The target is an Rrf2 family transcriptional regulator from Fusobacterium.

Target sequence: MKLIQETTSAIKIISYLKTLAPGEIANAREISEKENLSLKFTLKILRKLCNHEIAQSYRGIKGGFCLIKEKISIYELGKIFQQDLKLTNNFESSTYSENIKEKLKEAEKLMQTLLDTITI

Starting binder: DEEDEEDFAEFAKLVFQGDYDTMRKFLLELLEKNSDISPQSKFYFLTRYFRRFLRAARRSLARSKRRSQ

A model of the two together, with the target as the first chain:
């Protein structure tokens, strides 16, 4: 299993927004230049972050973006951008015994819980 | 790399036994030992054990099928 570019770029954008002072916002161009991303791709990521209540947008000449969620896990981002962050999606098509499948499912739940503790 | 092989053997044993309390403790200790690495590195560090276990389990099943045919 692998983090896709959208997820890794979201980590970069969130990391930048976390460096802002309280009450400070950053426009998309500033963010894209700091993180070496295209403006269009940066806006795409920012819009998803706003739709999932991780970031907030402000309109107008002095408009921009800021974080509104204090703790964001890598597991949450993976679910938003990759839709399915399963560790064991192959074992349902495999020839594993039902006992091994059950043990792998329980171990996957544990791993997902631990991944949810990895905050940006 | 020898330490990495021992860590994988412990993880595989815990998965096979279904001892999830010990598995949690083991993985948390690994994360604490590596607390200063990036979130992306922590993600790959944890998921590595699952990928290795799945590969090993598939190889074991493939060998078993050849013998039973």
């Amino acid at each position: 299993m692998k983090l896709i570019q959208e997820t890794t770029s979201a980590i970069k954008i969130i990391s930048y927004l976390k460096t802002l002072a309280p009450g400070e916002i950053a426009n998309a161009r500033e963010i894209s230049e700091k993180e070496n991303l295209s403006l269009k791709f940066t806006l795409k990521i920012l819009r998803k972050l706003c739709n999932h209540e991780i970031a907030q947008s402000y309109r107008g000449i002095k408009g921009g973006f800021c974080l509104i969620k204090e703790k964001i896990s890598i597991y949450e981002l993976g679910k938003i951008f990759q839709q399915d962050l399963k560790l064991t999606n192959n074992f349902e098509s495999s020839t594993y015994s039902e006992n091994i499948k059950e043990k792998l499912k329980e171990a996957e739940k544990l791993m997902q819980t631990l991944l949810d503790t990895i905050t940006i | 790399d020898e330490e990495d092989e021992e860590d994988f053997a412990e993880f595989a044993k815990l998965v096979f036994q279904g001892d999830y309390d010990t598995m949690r403790k083991f993985l948390l200790e690994l994360l604490e030992k590596n607390s200063d690495i990036s979130p992306q590195s922590k993600f790959y560090f944890l998921t590595r054990y699952f990928r290795r276990f799945l590969r090993a389990a598939r190889r074991s099943l493939a060998r078993s099928k050849r013998r039973s045919q």

The structures and effects described here are a model's predictions, plausible but untested by experiment.

## Trial 1: Leu31 and Phe43

L31V/F43M alters the starting binder, the first parent. Leu31, in helix 2, grazes target Thr117, while Phe43, in helix 3, lies against target Met1, Leu3, Ile74, Leu85 and Leu115. The change sharply decreases predicted affinity, and the parent stays. The variant cannot be placed on the target reliably. A flexible methionine may fill this hydrophobic pocket less well than a ring, though the two swaps cannot be separated.

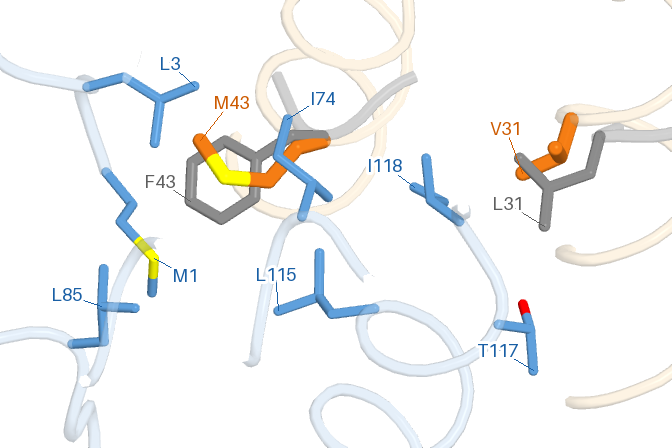
F43M and L31V near target Met1, Leu3, Ile74, Leu85, Leu115 and Thr117, with old side chains gray, new ones orange and target residues blue. The close-ups each come from a single predicted structure, whose polar contacts are dashed; only those that persist from model to model count as bonds in the text.

## Trial 2: Ala57 and Ser64

A57L/S64N falls in binder helix 3, where Ala57 touches target Tyr96 and Ser64 has no lasting contact. Relative to the parent, predicted binding improves, and both swaps are kept. Leu57 holds Tyr96 and also reaches target Leu104, while Asn64 stays clear of the target. The longer side chain probably covers hydrophobic surface that alanine leaves open.

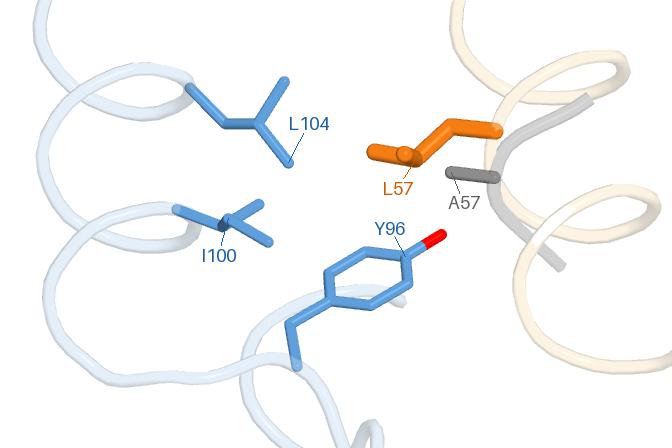
A57L beside target Tyr96, Ile100 and Leu104.

## Trial 3: Thr47, Arg51 and Leu54

T47S/R51H/L54F changes three residues of binder helix 3. Thr47 meets target Leu87 and Leu115, Arg51 hydrogen-bonds to the backbone of target Met1, and Leu54 rests on target Leu104. With these in place, the binder is expected to bind less well, and the swaps are dropped. Phe54 adds target Leu87, Thr88 and Phe91, but Ser47 only brushes the surface and His51 loses the hydrogen bond. The larger ring apparently cannot repay what its neighbors give up.

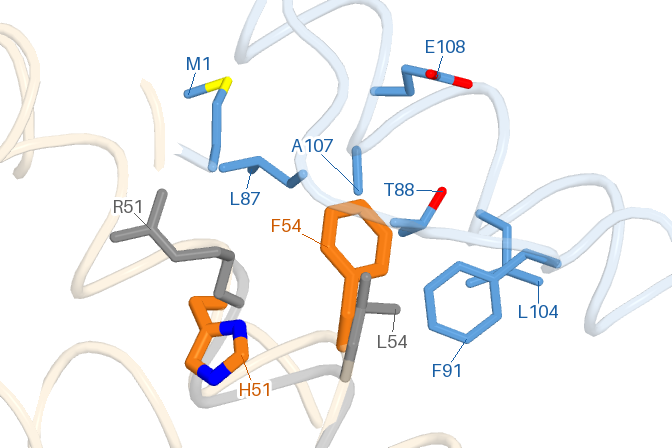
L54F and R51H near target Met1, Leu87, Thr88, Phe91 and Leu104.

## Trial 4: Arg24 and Leu61

In R24P/L61H, the outgoing Arg24 of binder helix 2 lies on target Leu110, and Leu61 of helix 3 on target Tyr96. Compared with the parent, the variant is predicted to bind worse and is set aside. Both contacts survive, and His61 adds target Thr95, so the contacts do not explain the decline. Proline, which lacks a backbone NH, may strain helix 2.

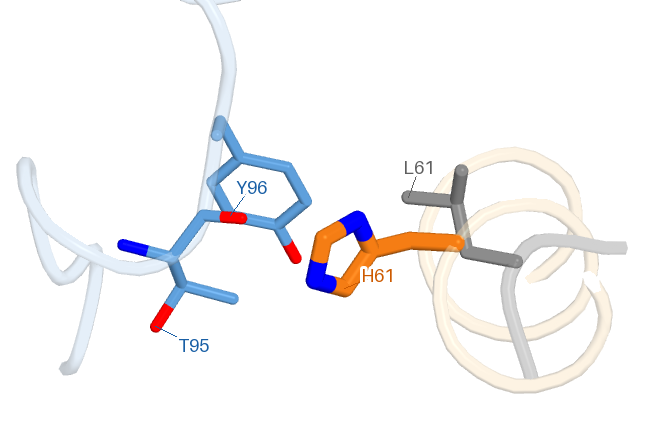
L61H beside target Thr95 and Tyr96.

## Trial 5: Tyr44 and Thr47

Y44L/T47M replaces binder Tyr44, which covers target Lys2 and Leu3 and hydrogen-bonds to the Leu3 backbone, and binder Thr47, which touches target Leu87 and Leu115. The pair greatly decreases modelled affinity and is discarded. Leu44 loses hold of the target, and Met47 trades Leu115 for target Met1. The target's N-terminal segment may need the reach and hydrogen bonding that tyrosine offers.

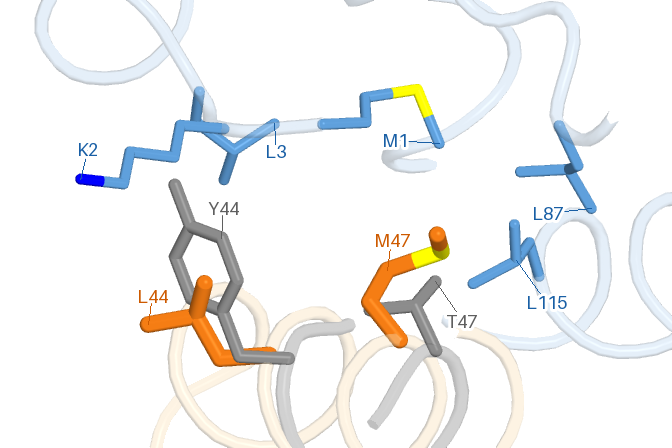
T47M and Y44L near target Met1, Lys2, Leu3, Leu87 and Leu115.

## Trial 6: Gln40, Phe50 and Ala62

Q40L/F50Q/A62R spans binder helix 3. Gln40 touches target Leu3 and Ile11, Phe50 sits among target Leu87, Thr88, Ala107 and Glu108, and Ala62 has no regular partner. Predicted binding deteriorates, so the parent stands. Leu40 makes only light contacts, Arg62 makes no steady ones, and Gln50 meets just target Leu87 and Met111. Binder Tyr20 and Tyr44 also lose hydrogen bonds to the target backbone. A polar amide between two hydrophobic side chains is a likely liability.

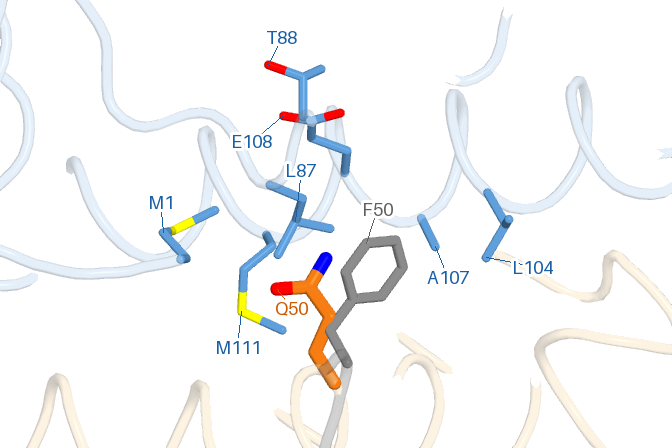
F50Q among target Leu87, Thr88, Ala107, Glu108 and Met111.

## Trial 7: Phe16 and Phe50

F16L/F50L removes two binder rings. Phe16, in helix 1, hydrogen-bonds through its backbone to target Lys103, and Phe50 touches target Leu87, Thr88, Ala107 and Glu108. The variant is expected to bind about as well as the parent, which is retained. Leu16 keeps the bond, which needs no particular side chain. Leu50 contacts target Leu87 and Met111, just as glutamine did, suggesting that a nonpolar side chain suits this spot better.

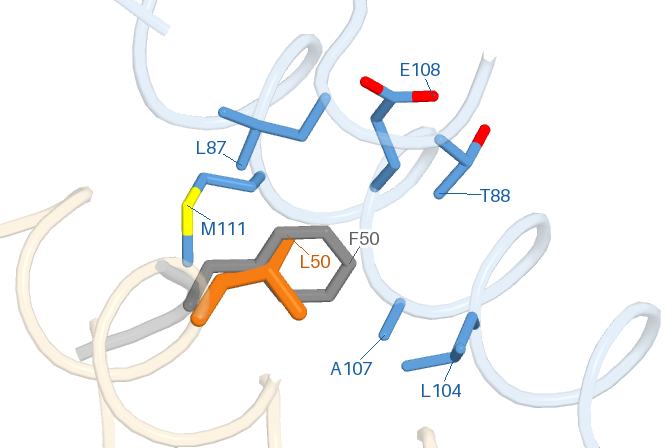
F50L among target Leu87, Thr88, Ala107, Glu108 and Met111.

## Trial 8: Leu27 and Leu46

L27I/L46I exchanges two binder leucines for their isomer. Leu27, in helix 2, touches target Leu114, and Leu46, in helix 3, touches target Met111, Leu114 and Leu115. Against the parent, predicted binding is judged equivalent, and neither swap is kept. Ile27 holds Leu114, while Ile46 trades Met111 for target Ile118. This stretch seems to accept a change of shape when size and hydrophobicity are preserved.

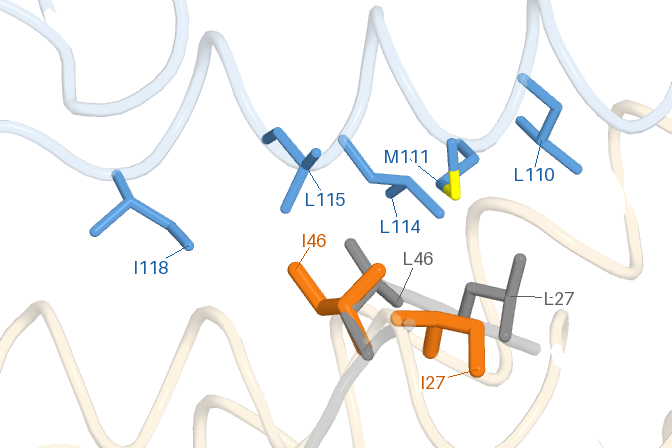
L46I and L27I against target Met111, Leu114, Leu115 and Ile118.

## Trial 9: Phe11, Met23 and Lys65

F11Y/M23A/K65R involves all three binder helices. Phe11 contacts target Met111, Met23 contacts target Leu110, and Lys65 has no stable partner. The change increases predicted affinity, and this variant becomes the parent. Tyr11 now lies on Leu110, which Ala23 only skims, and Arg65 stays off the interface. Binder Arg24 gains target Leu114, Phe53 moves from target Leu104 to Ala107, and Leu61 gains target Ile100, although Tyr20 loses its hydrogen bond. Trimming residue 23 may let the helices settle differently, but no single swap can be credited.

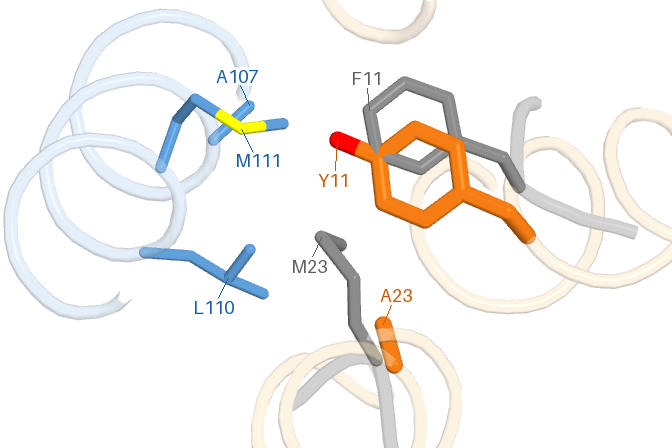
F11Y and M23A near target Ala107, Leu110 and Met111.

## Trial 10: Ala23, Pro39 and Phe50

In A23V/P39Q/F50I, binder Ala23 starts out skimming target Leu110, Pro39 rests on target Ile120, and Phe50 touches target Leu87, Thr88, Ala107, Glu108 and Met111. Modelled binding deteriorates steeply, leaving the parent in place. Val23 grazes Met111, and Gln39 shifts to target Ile118 and Thr119, bonding to the latter's backbone. Ile50 reaches only target Met111 and Leu115. Branching next to the backbone may make isoleucine a poorer stand-in than leucine, though the other swaps could share the cost.

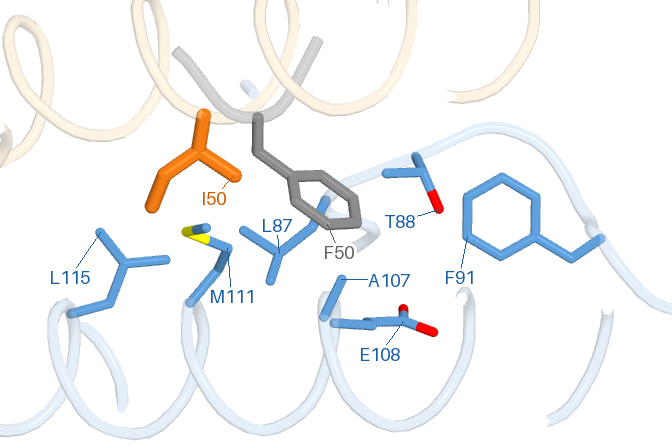
F50I among target Leu87, Thr88, Ala107, Glu108, Met111 and Leu115.

## Trial 11: Phe16 and Arg24

F16I/R24V replaces binder Phe16, whose backbone bonds to target Lys103, and Arg24, which spans target Leu110 and Leu114. With this pair, the binder is expected to bind far more weakly, and it is not adopted. Ile16 keeps the bond, but Val24 reaches only Leu110. Arginine's long aliphatic stem probably serves as a packing surface, and both new residues are β-branched, which helices tend to disfavor.

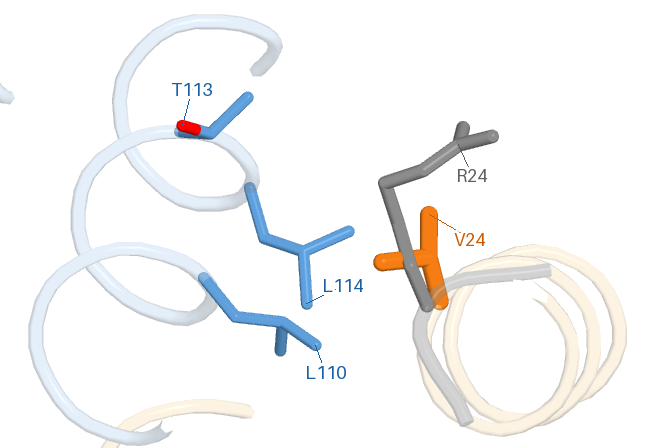
R24V beside target Leu110, Thr113 and Leu114.

## Trial 12: Tyr44 and Arg65

Y44I/R65W removes binder Tyr44, with its packing against target Lys2 and Leu3 and its bond to the Leu3 backbone, along with Arg65, which lies off the interface. Set against the parent, the variant is predicted to be much worse and is dropped. Neither new residue engages the target, and binder Gln40 loses Leu3 as well. As with leucine, hydrophobicity alone seems insufficient at position 44.

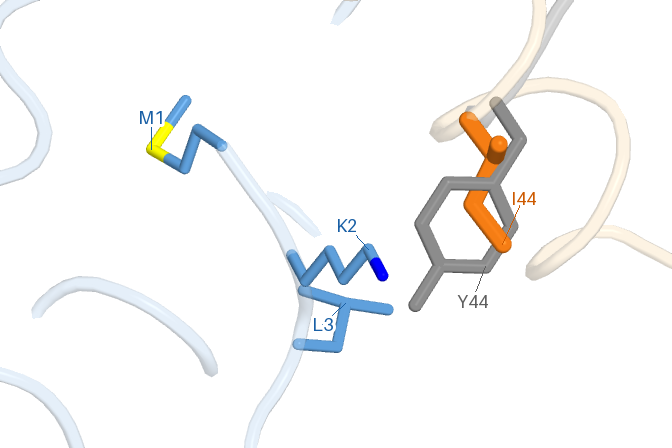
Y44I near target Met1, Lys2 and Leu3.

## Trial 13: Arg24 and Tyr44

R24Q/Y44H alters binder Arg24, lying across target Leu110 and Leu114, and Tyr44, anchored at target Lys2 and Leu3. The swaps strongly decrease computed affinity, and the parent remains. Gln24 keeps only Leu110, and His44 finds no lasting contact. Each resembles the residue it replaces but is shorter, so reach may matter at both sites.

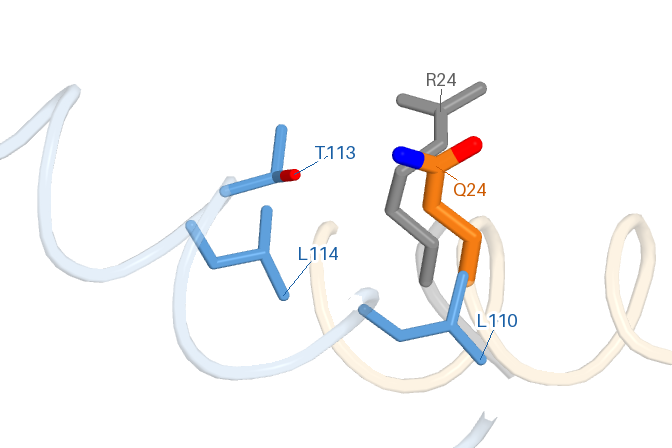
R24Q beside target Leu110, Thr113 and Leu114.

## Trial 14: Tyr11 and Leu27

Y11R/L27N changes binder Tyr11, on target Leu110, and Leu27, on target Met111 and Leu114. Relative to the parent, predicted binding falls a long way, and both swaps are discarded. Arg11 leaves the interface, Asn27 keeps only Leu114, and binder Arg24 loses that residue. Since isoleucine was tolerated at 27, the likely problem is added polarity against a hydrophobic face of the target.

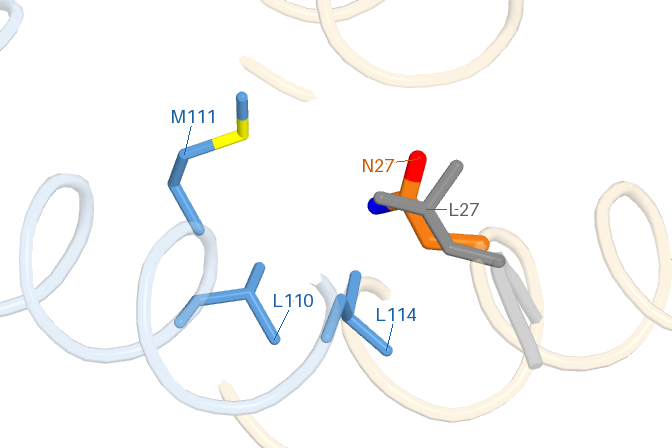
L27N against target Leu110, Met111 and Leu114.

## Trial 15: Phe16 and Tyr20

F16V/Y20M replaces binder Phe16, backbone-bonded to target Lys103, and Tyr20, which lies on target Glu106 from helix 2. The resulting binder is expected to bind worse, so the parent is unchanged. Met20 keeps Glu106, but Val16 loses the bond and only brushes Lys103. Binder Arg24 and Phe53 also lose target Leu114 and Ala107, respectively, hinting that this edge of the binder has shifted.

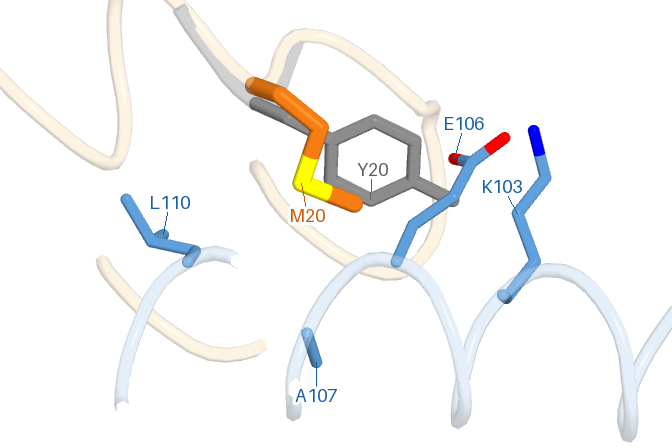
Y20M near target Lys103, Glu106, Ala107 and Leu110.

## Trial 16: Leu28 and Gln40

In L28E/Q40L, binder Leu28 begins against target Leu114 and Gln40 against target Leu3 and Ile11. Weighed against the parent, the variant is predicted to bind better and takes its place. Glu28 still touches Leu114, and Leu40 lightly meets Leu3, Ile11 and target Ile74. Binder Pro39 gains target Thr119 and Phe43 gains target Tyr75, while Tyr44 loses target Lys2. Leucine may suit these nonpolar surroundings, but Q40L also belonged to the weaker variant of trial 6, so its own contribution is uncertain.

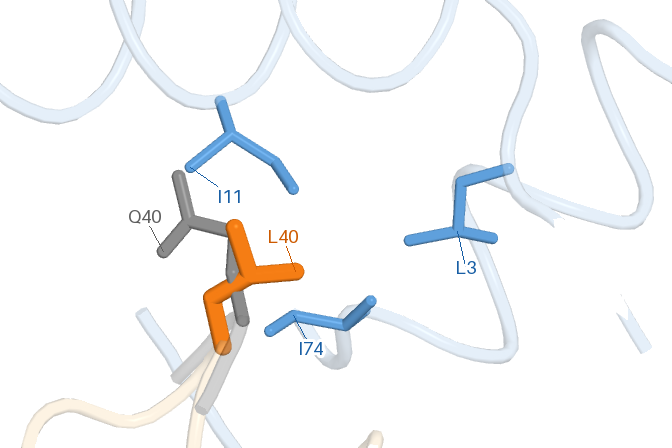
Q40L near target Leu3, Ile11 and Ile74.

## Trial 17: Val15, Phe50 and Arg51

V15A/F50Q/R51P changes binder Val15, which grazes target Lys103 and Ala107, Phe50, which bridges target Leu87 and Thr88 to Ala107, Glu108 and Met111, and Arg51, which brushes target Met1. Together they severely decrease predicted affinity and are not kept. No dependable bound arrangement emerges. Glutamine in a largely nonpolar site and proline in the middle of the main binding helix are both plausible causes.

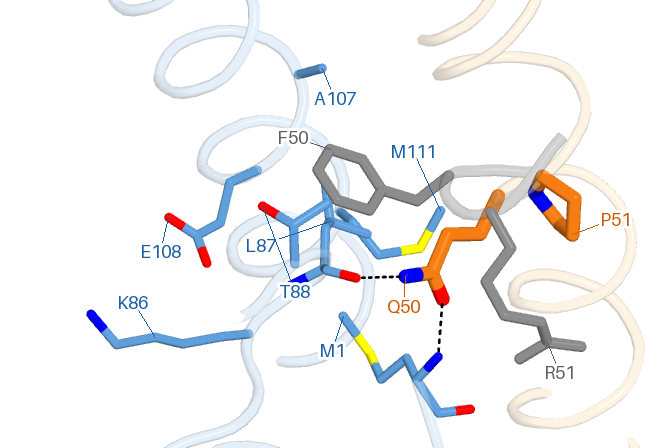
F50Q and R51P near target Met1, Leu87, Thr88, Ala107, Glu108 and Met111.

## Trial 18: Phe16, Gln17 and Leu57

F16D/Q17W/L57K replaces binder Phe16, backbone-bonded to target Lys103, Gln17, which has no steady partner, and Leu57, which touches target Ile100 and Leu104. Predicted binding is essentially unchanged, and the parent stays. Asp16 preserves the bond, and Trp17 remains uninvolved. Lys57 keeps Ile100, probably through its aliphatic stem, while binder Phe53 and Leu54 take over Leu104, which may offset the loss.

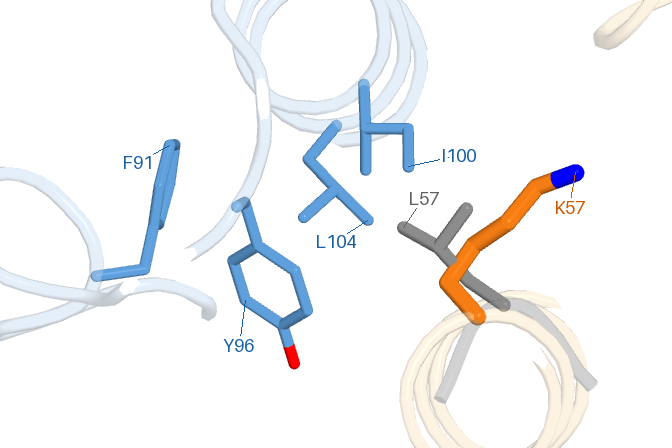
L57K near target Phe91, Tyr96, Ile100 and Leu104.

## Trial 19: Phe16 and Tyr20

F16V/Y20M returns on the newer parent, where binder Phe16 still bonds to target Lys103 and Tyr20 still touches target Glu106. Here the binder is expected to bind much worse, and the pair is again dropped. Met20 keeps Glu106, Val16 loses the bond, and binder Arg24, Leu46 and Leu57 lose target Leu114, Ile118 and Ile100, respectively. Leucine and aspartate were tolerated at 16, whereas valine and isoleucine accompany declines, so β-branching may be at fault. The effect of Y20M cannot be separated.

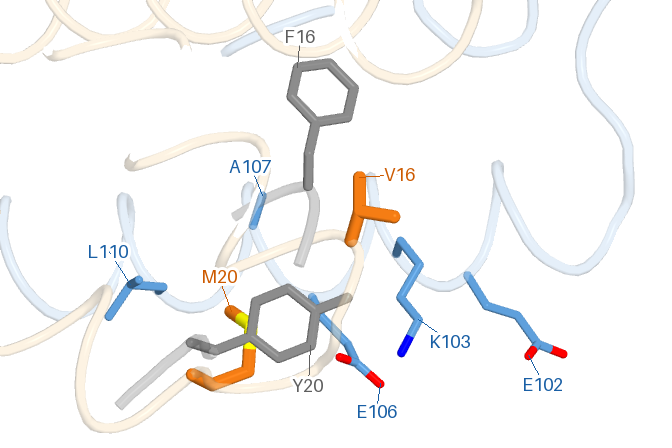
Y20M and F16V near target Glu102, Lys103, Glu106, Ala107 and Leu110.

## The best design and what the target favors

The best design comes from trial 16 and carries F11Y/M23A/L28E/Q40L/A57L/S64N/K65R. It is predicted to bind far better than the starting binder, with a confidently modelled interface.

Final binder: DEEDEEDFAEYAKLVFQGDYDTARKFLEELLEKNSDISPLSKFYFLTRYFRRFLRALRRSLARNRRRSQ

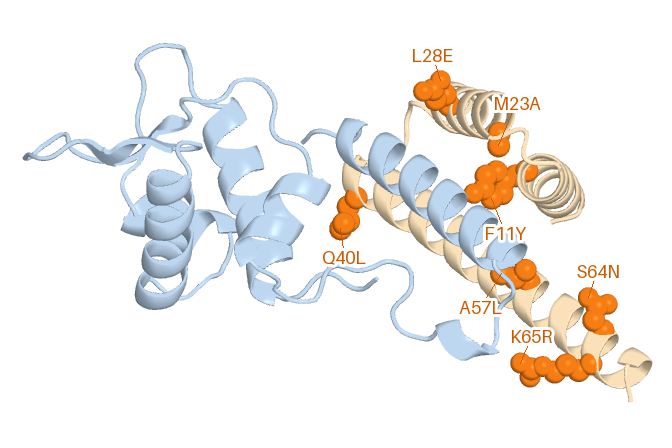
The final complex, with the target pale blue, the binder pale orange and side chains that differ from the start shown as orange spheres.

The predictions favor a largely hydrophobic stripe along binder helix 3, although every swap was tested alongside others. They favor Phe43 in the pocket formed by target Met1, Leu3, Ile74, Tyr75 and Leu115, and Tyr44 against target Leu3. Binder position 46 accepts leucine or isoleucine against target Leu114 and Leu115. Position 50 suits phenylalanine, or leucine, between target Leu87 and Met111. Leucines at 57 and 61 extend the stripe to target Tyr96, Ile100 and Leu104, with lysine also tolerated at 57.

On binder helix 2, the predictions favor a long arginine at 24 and an aliphatic residue at 27, together covering target Leu110, Met111 and Leu114. On helix 1, they favor an aromatic residue at 11 and a residue at 16 that preserves the backbone bond to target Lys103.

They disfavor shorter replacements for binder Tyr44 or Arg24, polar amides at 27 or 50, β-branched residues at 16 or 50, and proline within the binding helices.